The starting design was a 93-residue minibinder that laid two helices against a bacterial DUF4303 domain-containing protein. All structures and binding effects described here were predicted, and none were measured.

Target sequence: MLRRCSLETEAVASLLMEVQPALTSAVSTGAREHVARLQAQGIEFYGYALLPGEPFNIGNLVAVTNSEADIQVPPGDEEYFEYRFAVDEWAHWWHDELSAANALLAEANERFASLHTRNPDGFEMDEVEVAYSEGLLEAVVSGLYAAKTSGTFGDKEPFLVVWMSDSDAAIITESVSRLNLPAIADEFIAAF

Starting design: SIYAGVPKPGSSREELEAARAKILRHLKKSTRRLARLRKKLAELKEELAEADGEDREDVEDAIAFTKSQIASVIRFIASLNRQLAIADELLAQ

Predicted structure:
């Protein structure tokens, strides 16, 4: 009884160690294949994002893109950088492009639910929930990074992010810093 | 924490004011996002009325996703309003 939180933490760490390599690989492959299809269709974008379908449920990953033409205000408008960098405002939402990653996430989430009861108000996660969610998101960032370093985006250097709707979580800024050239990352951080 | 800036008892006045400012910024952004999502939902419902076959299924999926996003943002706004009330109470002391 007294060791339940310690046993849950150990079990969650073990679950993450098991899931993270496969999830990283599935995200990398899914992003690479999706971008290849977009390129074959002549679809251009300055930004490519991955985000979970809900802010607390790290699952149902969606790919989101935006092009320069999709920005709803002209350069110089005080809201310009909001529309440029806030993925929630982007135009093109690509569902079902990360099916293998989403299958792994669904299985992981089912196992996690057997180990720990989630806070029903998802905006007030406990320490165990935070560690689990951050561990999954770290694998998603690593997968998108692996796709980038394998040449998925070519020489264009689009803005890349792992986004969280309705959040200012550190992982958003950390993903931008890891995935982008320093000048782009600095521009994002200054705007948010 | 996924949501930095949550006000806590024992925080300095500066920390509470910074938390309050962040909450207000999120409320502004979330309110705008909710309005955009409701507009998108209305447009999707009009498209559904004219959709058939595979196009109908795609529109139905987009409606379900948009409804899920609306529900999420409403819960977030409610949470932010609760935290704003806490921040205001602590600052009044």
């Amino acid at each position: 009884m007294l060791r339940r939180c310690s046993l849950e933490t150990e079990a969650v760490a073990s679950l993450l160690m098991e899931v993270q390599p496969a999830l990283t690989s599935a995200v990398s492959t899914g992003a690479r294949e999706h971008v290849a299809r977009l390129q074959a269709q002549g679809i251009e974008f300055y930004g490519y994002a991955l985000l979970p379908g809900e802010p607390f449920n790290i699952g149902n990953l969606v790919a989101v893109t935006n092009s320069e033409a999709d920005i709803q205000v002209p350069p110089g408008d005080e809201e310009y950088f909001e529309y440029r960098f806030a993925v929630d405002e982007w135009a093109h939402w690509w569902h079902d492009e990360l099916s293998a990653a989403n299958a792994l996430l669904a299985e992981a989430n089912e196992r996690f639910a057997s180990l720990h009861t989630r806070n029903p108000d998802g905006f007030e996660m406990d320490e165990v929930e935070v560690a689990y969610s951050e561990g999954l998101l770290e694998a998603v960032v690593s997968g998108l990074y692996a796709a980038k370093t394998s040449g998925t985006f070519g020489d264009k250097e689009p803005f890349l992010v792992v986004w969280m709707s309705d959040s200012d979580a550190a992982i958003i800024t950390e993903s931008v810093s890891r995935l982008n050239l320093p000048a782009i990352a600095d521009e994002f951080i200054a705007a948010f | 924490s996924i949501y930095a800036g949550v006000p806590k008892p024992g925080s300095s006045r500066e920390e509470l004011e910074a938390a309050r400012a962040k909450i207000l910024r999120h409320l502004k952004k979330s309110t705008r996002r909710l309005a955009r999502l409701r507009k998108k939902l209305a447009e999707l419902k009009e498209e559904l009325a004219e959709a058939d076959g595979e196009d109908r299924e795609d529109v139905e999926d987009a409606i379900a996703f948009t409804k899920s996003q609306i529900a999420s943002v409403i819960r977030f706004i409610a949470s932010l309003n609760r935290q704003l009330a806490i921040a205001d109470e602590l600052l009044a002391q």

Helix 1 faced an acidic surface, with binder K22, K29, R32, R33 and R36 forming salt bridges to target D168, E82, E79, D88/D166 and E89, respectively. On helix 2, F76 rested on target F123 and D166, and S72 hydrogen-bonded to that same aspartate. Each round mutated the template, the best design so far, and was judged against it.

Round 1 made Q83->R on helix 2, where the glutamine had no lasting contact with the target. The predicted verdict was stabilizing for binding. The arginine formed a salt bridge with target D168, which binder K22 gave up as the pose shifted, and R25, H26 and K29 reached target A191 and F192. Pairing with the aspartate from helix 2 may have let helix 1 settle there. This design became the template.

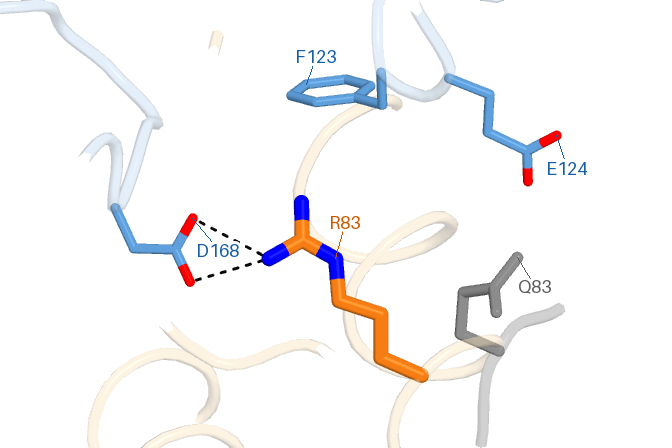
Q83->R with target F123, E124 and D168, showing the old side chain in gray, the new in orange and target residues in blue. Dashes in these pictures mark polar contacts in a single prediction; a bond that most other predictions lack is treated as absent in the text.

Round 2 made R25->H/K29->E on helix 1. The old residues hydrogen-bonded to the backbone of target F192 and A191, respectively. The model said the pair greatly weakened the interface. H25 made no steady contact, and E29 sat near the like charge of target E82. Lost hydrogen bonds and repulsion probably both contributed, and the pair was dropped.

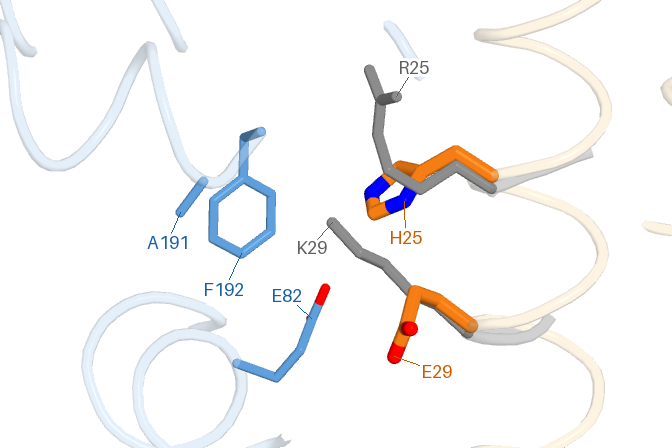
R25->H/K29->E with target E82, A191 and F192.

Round 3 tried R33->H, replacing an arginine that lay against target D88 and formed a salt bridge with D166. Predicted binding fell. Histidine touched both aspartates and hydrogen-bonded to D166, but the pose moved and binder S72 lost its own bond to that residue. A short, mostly neutral ring seemed a poor substitute for a positive charge here.

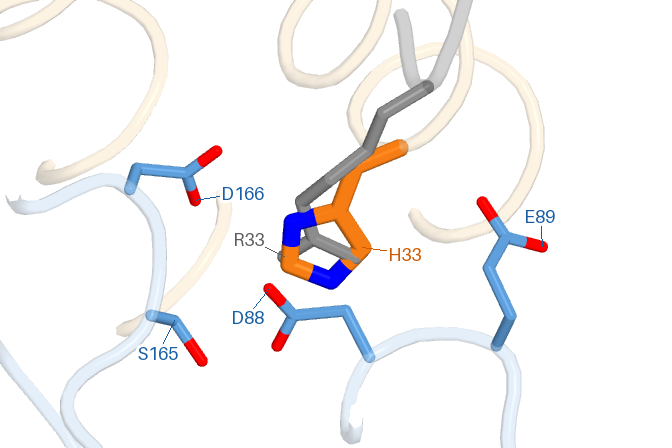
R33->H with target D88, E89, S165 and D166.

Round 4 made R33->K/R75->K, changing the arginine between target D88 and D166 and another that leaned on target F123. The computed verdict was neutral. K33 formed salt bridges with both aspartates and K75 still leaned on the ring, so lysine apparently supplied enough charge and reach. The template kept its arginines.

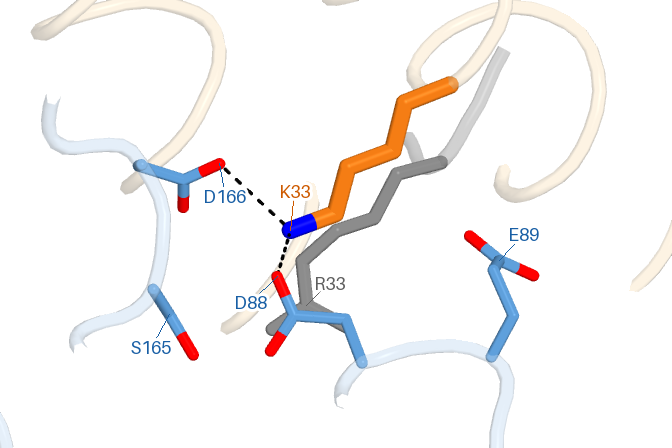
R33->K with target D88, E89, S165 and D166.

Round 5 made F76->K/R83->V. The phenylalanine packed against target F123 and D166 through D168, while the arginine paired with D168. According to the model, the interface became much weaker. K76 touched only target D166, V83 found no partner, and the shifted binder lost its contacts with target A191 and F192. Either the missing ring or the missing salt bridge could have been responsible.

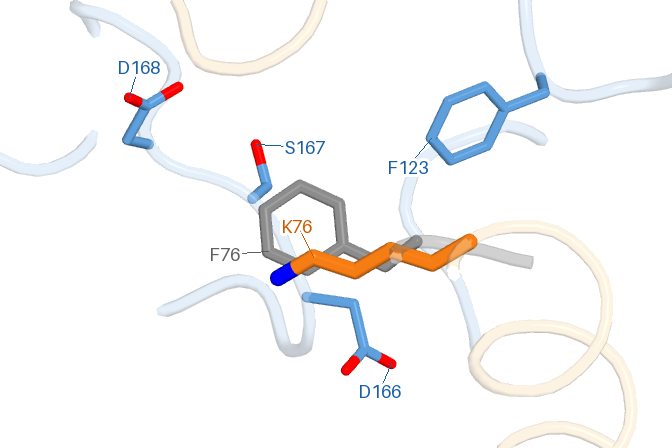
F76->K with target F123, D166, S167 and D168.

Round 6 tried H26->I/R33->K, where the histidine lay against target D168 and F192 and the arginine paired with target D166. Binding dropped in the prediction. K33 again bridged both aspartates, but I26 no longer reached target F192, and binder R25 lost its hydrogen bond there. Since K33 had been tolerated in round 4, isoleucine was the likelier cause.

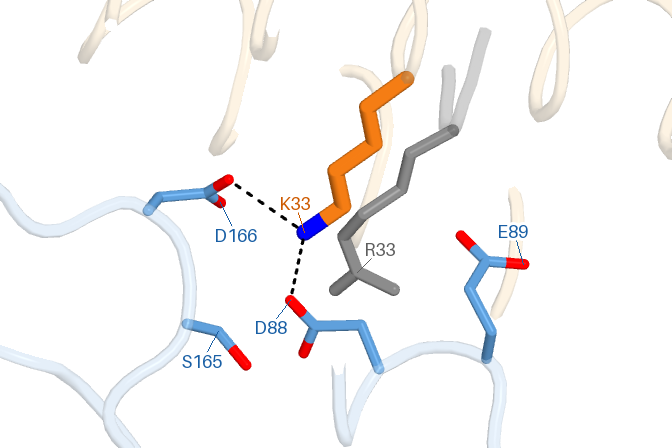
R33->K with target D88, E89, S165 and D166.

Round 7 made R83->S alone, at the salt bridge to target D168. It was predicted to destabilize binding. Serine made no steady contact, and binder F76 also slipped off that aspartate, suggesting that the long, charged side chain helped seat helix 2.

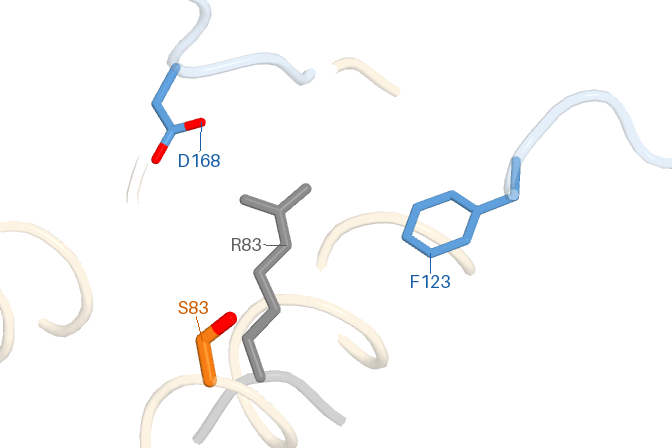
R83->S with target F123 and D168.

Round 8 made R32->A/S72->L. The arginine formed salt bridges with target E79 and E82, and the serine hydrogen-bonded to target D166. The model reported a weaker interface. A32 lost contact, while L72 packed against target P55, F56, F123 and D166. The added packing apparently did not repay the lost polar interactions, though the two mutations could not be separated.

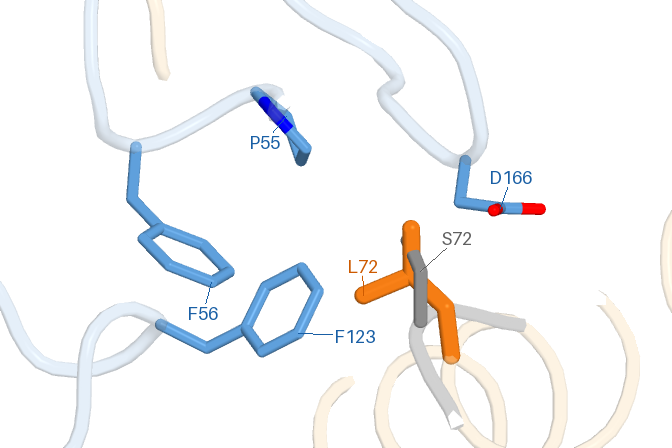
S72->L with target P55, F56, F123 and D166.

Round 9 tried R82->A on helix 2, where the arginine paired with target E124. Binding held steady, per the model. Alanine made no replacement contact, so this salt bridge probably contributed little. The template stayed as it was.

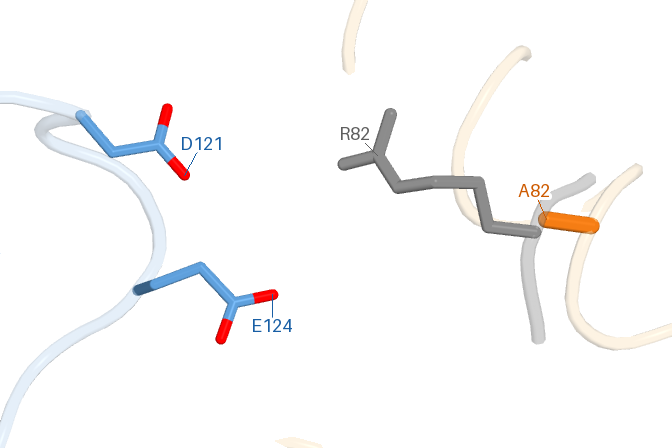
R82->A with target D121 and E124.

Round 10 made F65->S/F76->L. By then F65 only grazed target W93, whereas F76 covered target F123 and D166 through D168. The predicted effect was destabilizing. S65 hydrogen-bonded to target H95, but L76 retained only D166, and the pose shifted, taking binder R25 and H26 off target F192. As in round 5, losing the ring at 76 was a plausible cause, though not an isolated one.

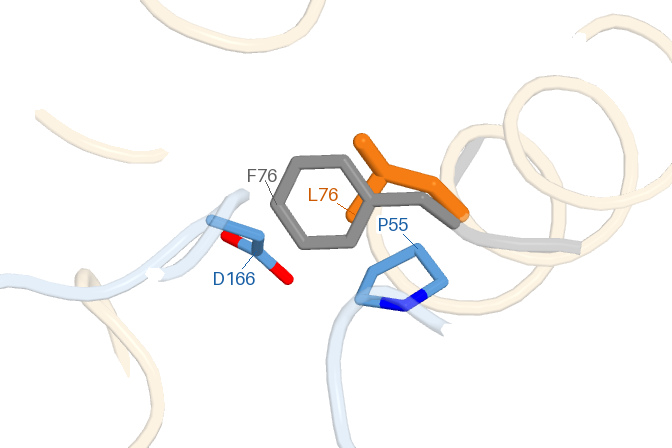
F76->L with target P55 and D166, with the old binder laid onto the new pose.

Round 11 made R83->N, again at the arginine paired with target D168. The modelled interface weakened. Asparagine made no steady contact, and binder R25 and H26 let go of target F192, despite new contacts from the binder's N-terminal loop. As with serine, polarity without length and charge seemed insufficient.

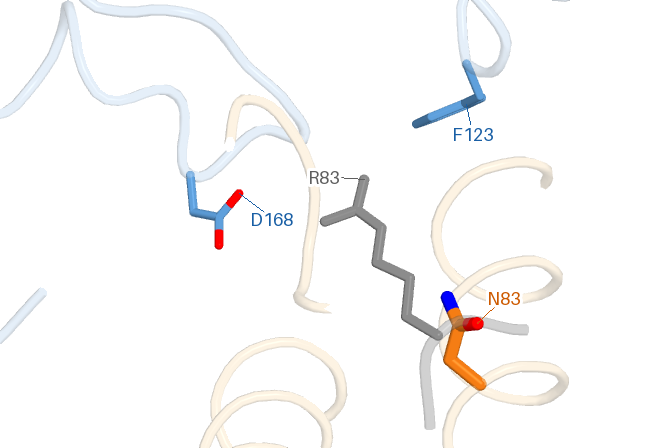
R83->N with target F123 and D168.

Round 12 tried A4->L/F76->Y. The alanine, in the N-terminal loop, brushed target D168 and A170, and the phenylalanine lay across target F123 and D166 through D168. Predicted binding rose. Y76 preserved most of the ring's packing and added a hydrogen bond to the backbone of target D168, while L4 had no steady contact. That pointed toward the tyrosine hydroxyl without proving it. Both mutations entered the template.

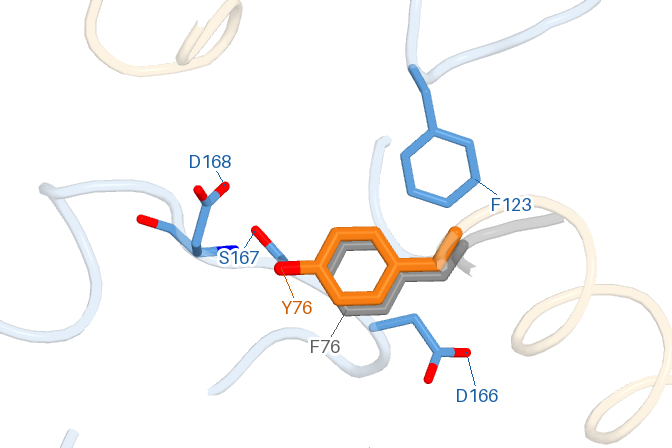
F76->Y with target F123, D166, S167 and D168.

Round 13 made K22->R/R33->M. The lysine was only marginally in contact with target D168, and the arginine held its salt bridge to target D166. The computed verdict was strongly destabilizing. R22 paired with target D168, but M33 left the aspartates for target W93, and the shifted pose cost R25 and H26 their hold on target F192. Removing the charge at 33 was a likely cause, consistent with round 3, although R22 may have contributed.

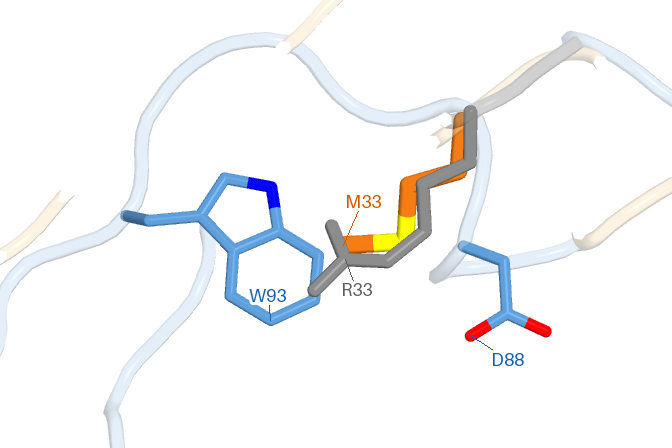
R33->M with target D88 and W93, with the old binder laid onto the new pose.

Round 14 made K22->E alone, at that lysine on the fringe of target D168. The model said it weakened the interface severely. Glutamate had no steady partner, and binder R25, H26 and K29 lost their contacts with target A191 and F192. The lysine's own slight contact did not explain so large an effect, but placing an acid near this acidic surface may have.

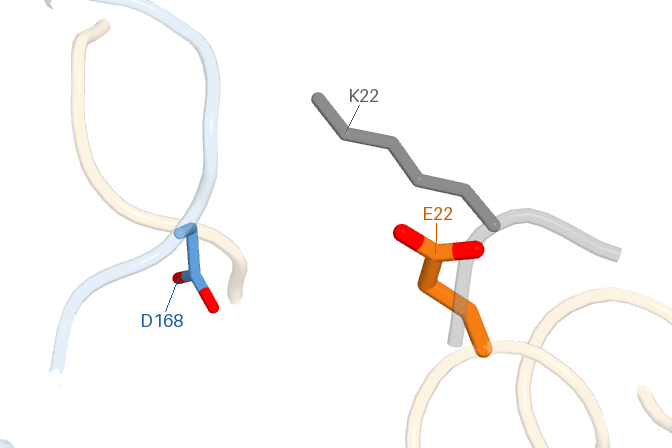
K22->E with target D168.

Round 15 tried H26->F, where histidine packed against target D168 and F192. Binding declined, per the model. Phenylalanine touched the same two residues, so the contacts offered no clear explanation. Together with round 6, this suggested that the site preferred a polar ring to a purely hydrophobic side chain.

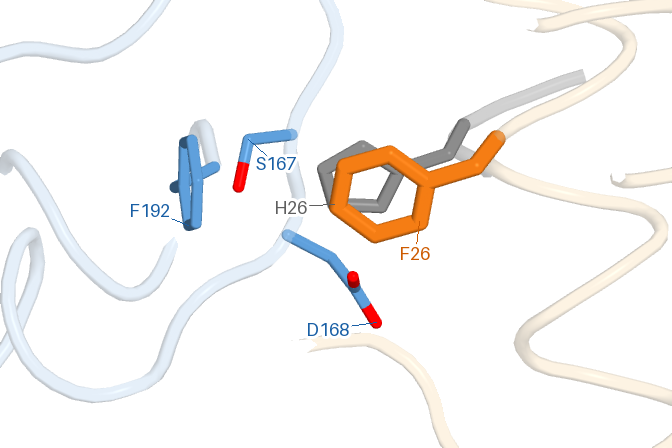
H26->F with target S167, D168 and F192.

Round 16 made S72->E, replacing the serine hydrogen-bonded to target D166. The predicted verdict was destabilizing. Glutamate pressed against that aspartate, probably exchanging a hydrogen bond for repulsion. Like leucine in round 8, it was also bulkier than serine.

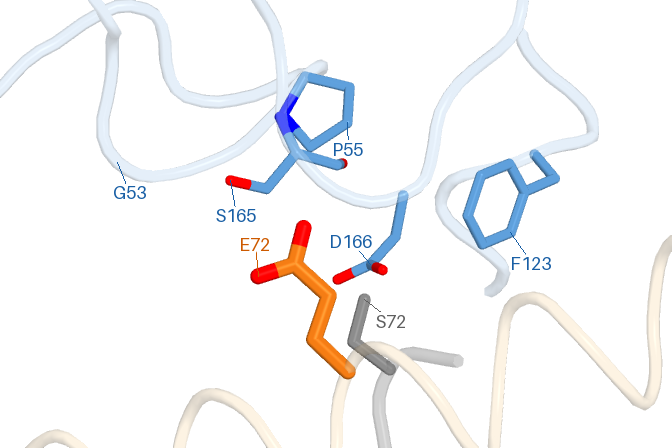
S72->E with target G53, P55, F123, S165 and D166.

Round 17 made K29->W. The lysine lay along target E82 and hydrogen-bonded to the backbone of target A191. The model said the mutation strengthened the interface. Tryptophan packed against target F81, E82 and F192, while binder R25 picked up the A191 backbone and L4 reached target T173. The broad indole probably gained more by spanning two aromatic rings than was lost with the charge. It was carried forward.

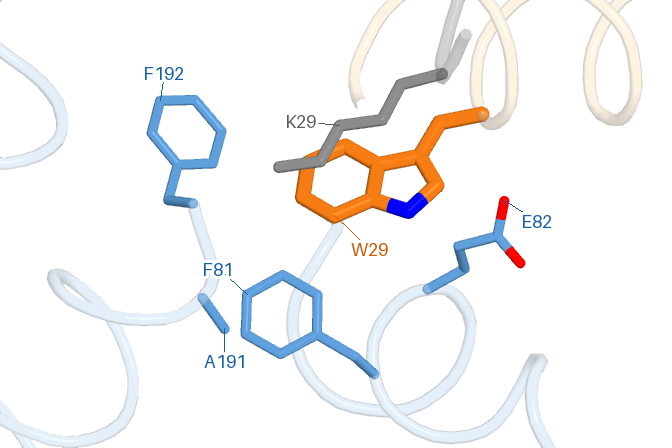
K29->W with target F81, E82, A191 and F192.

That design was the best overall, carrying A4->L/K29->W/F76->Y/Q83->R. Its predicted binding was far better than the starting design's, and its interface was modelled with confidence. The N-terminal loop also lay on the target, with I2 against target P55, M125 and V130, and L4 against target D168, A170, T173 and F192.

Final design: SIYLGVPKPGSSREELEAARAKILRHLKWSTRRLARLRKKLAELKEELAEADGEDREDVEDAIAFTKSQIASVIRYIASLNRRLAIADELLAQ

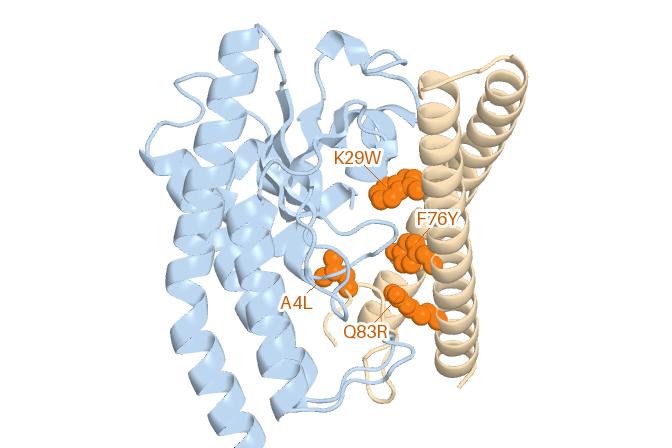
The whole final complex, with the target in pale blue, the binder in pale orange and side chains that differ from the start as orange spheres.

For this target, the predictions favored positive charge facing the aspartates, with rings placed against the aromatic patches. Target D166 and D168 were best served by arginine or lysine at binder position 33, arginine at 83, a small hydrogen-bonding serine at 72, and tyrosine at 76. Around target F81, A191 and F192, the favored binder residues were tryptophan at 29, histidine at 26 and arginine at 25. Binder R32 and R36 paired with the nearby glutamates, although neither was tested alone, while R82 appeared dispensable. The predictions argued against acids at binder positions 22, 72 and probably 29, neutral residues at 33 or 83, purely hydrophobic replacements at 26, and probably any loss of the ring at 76.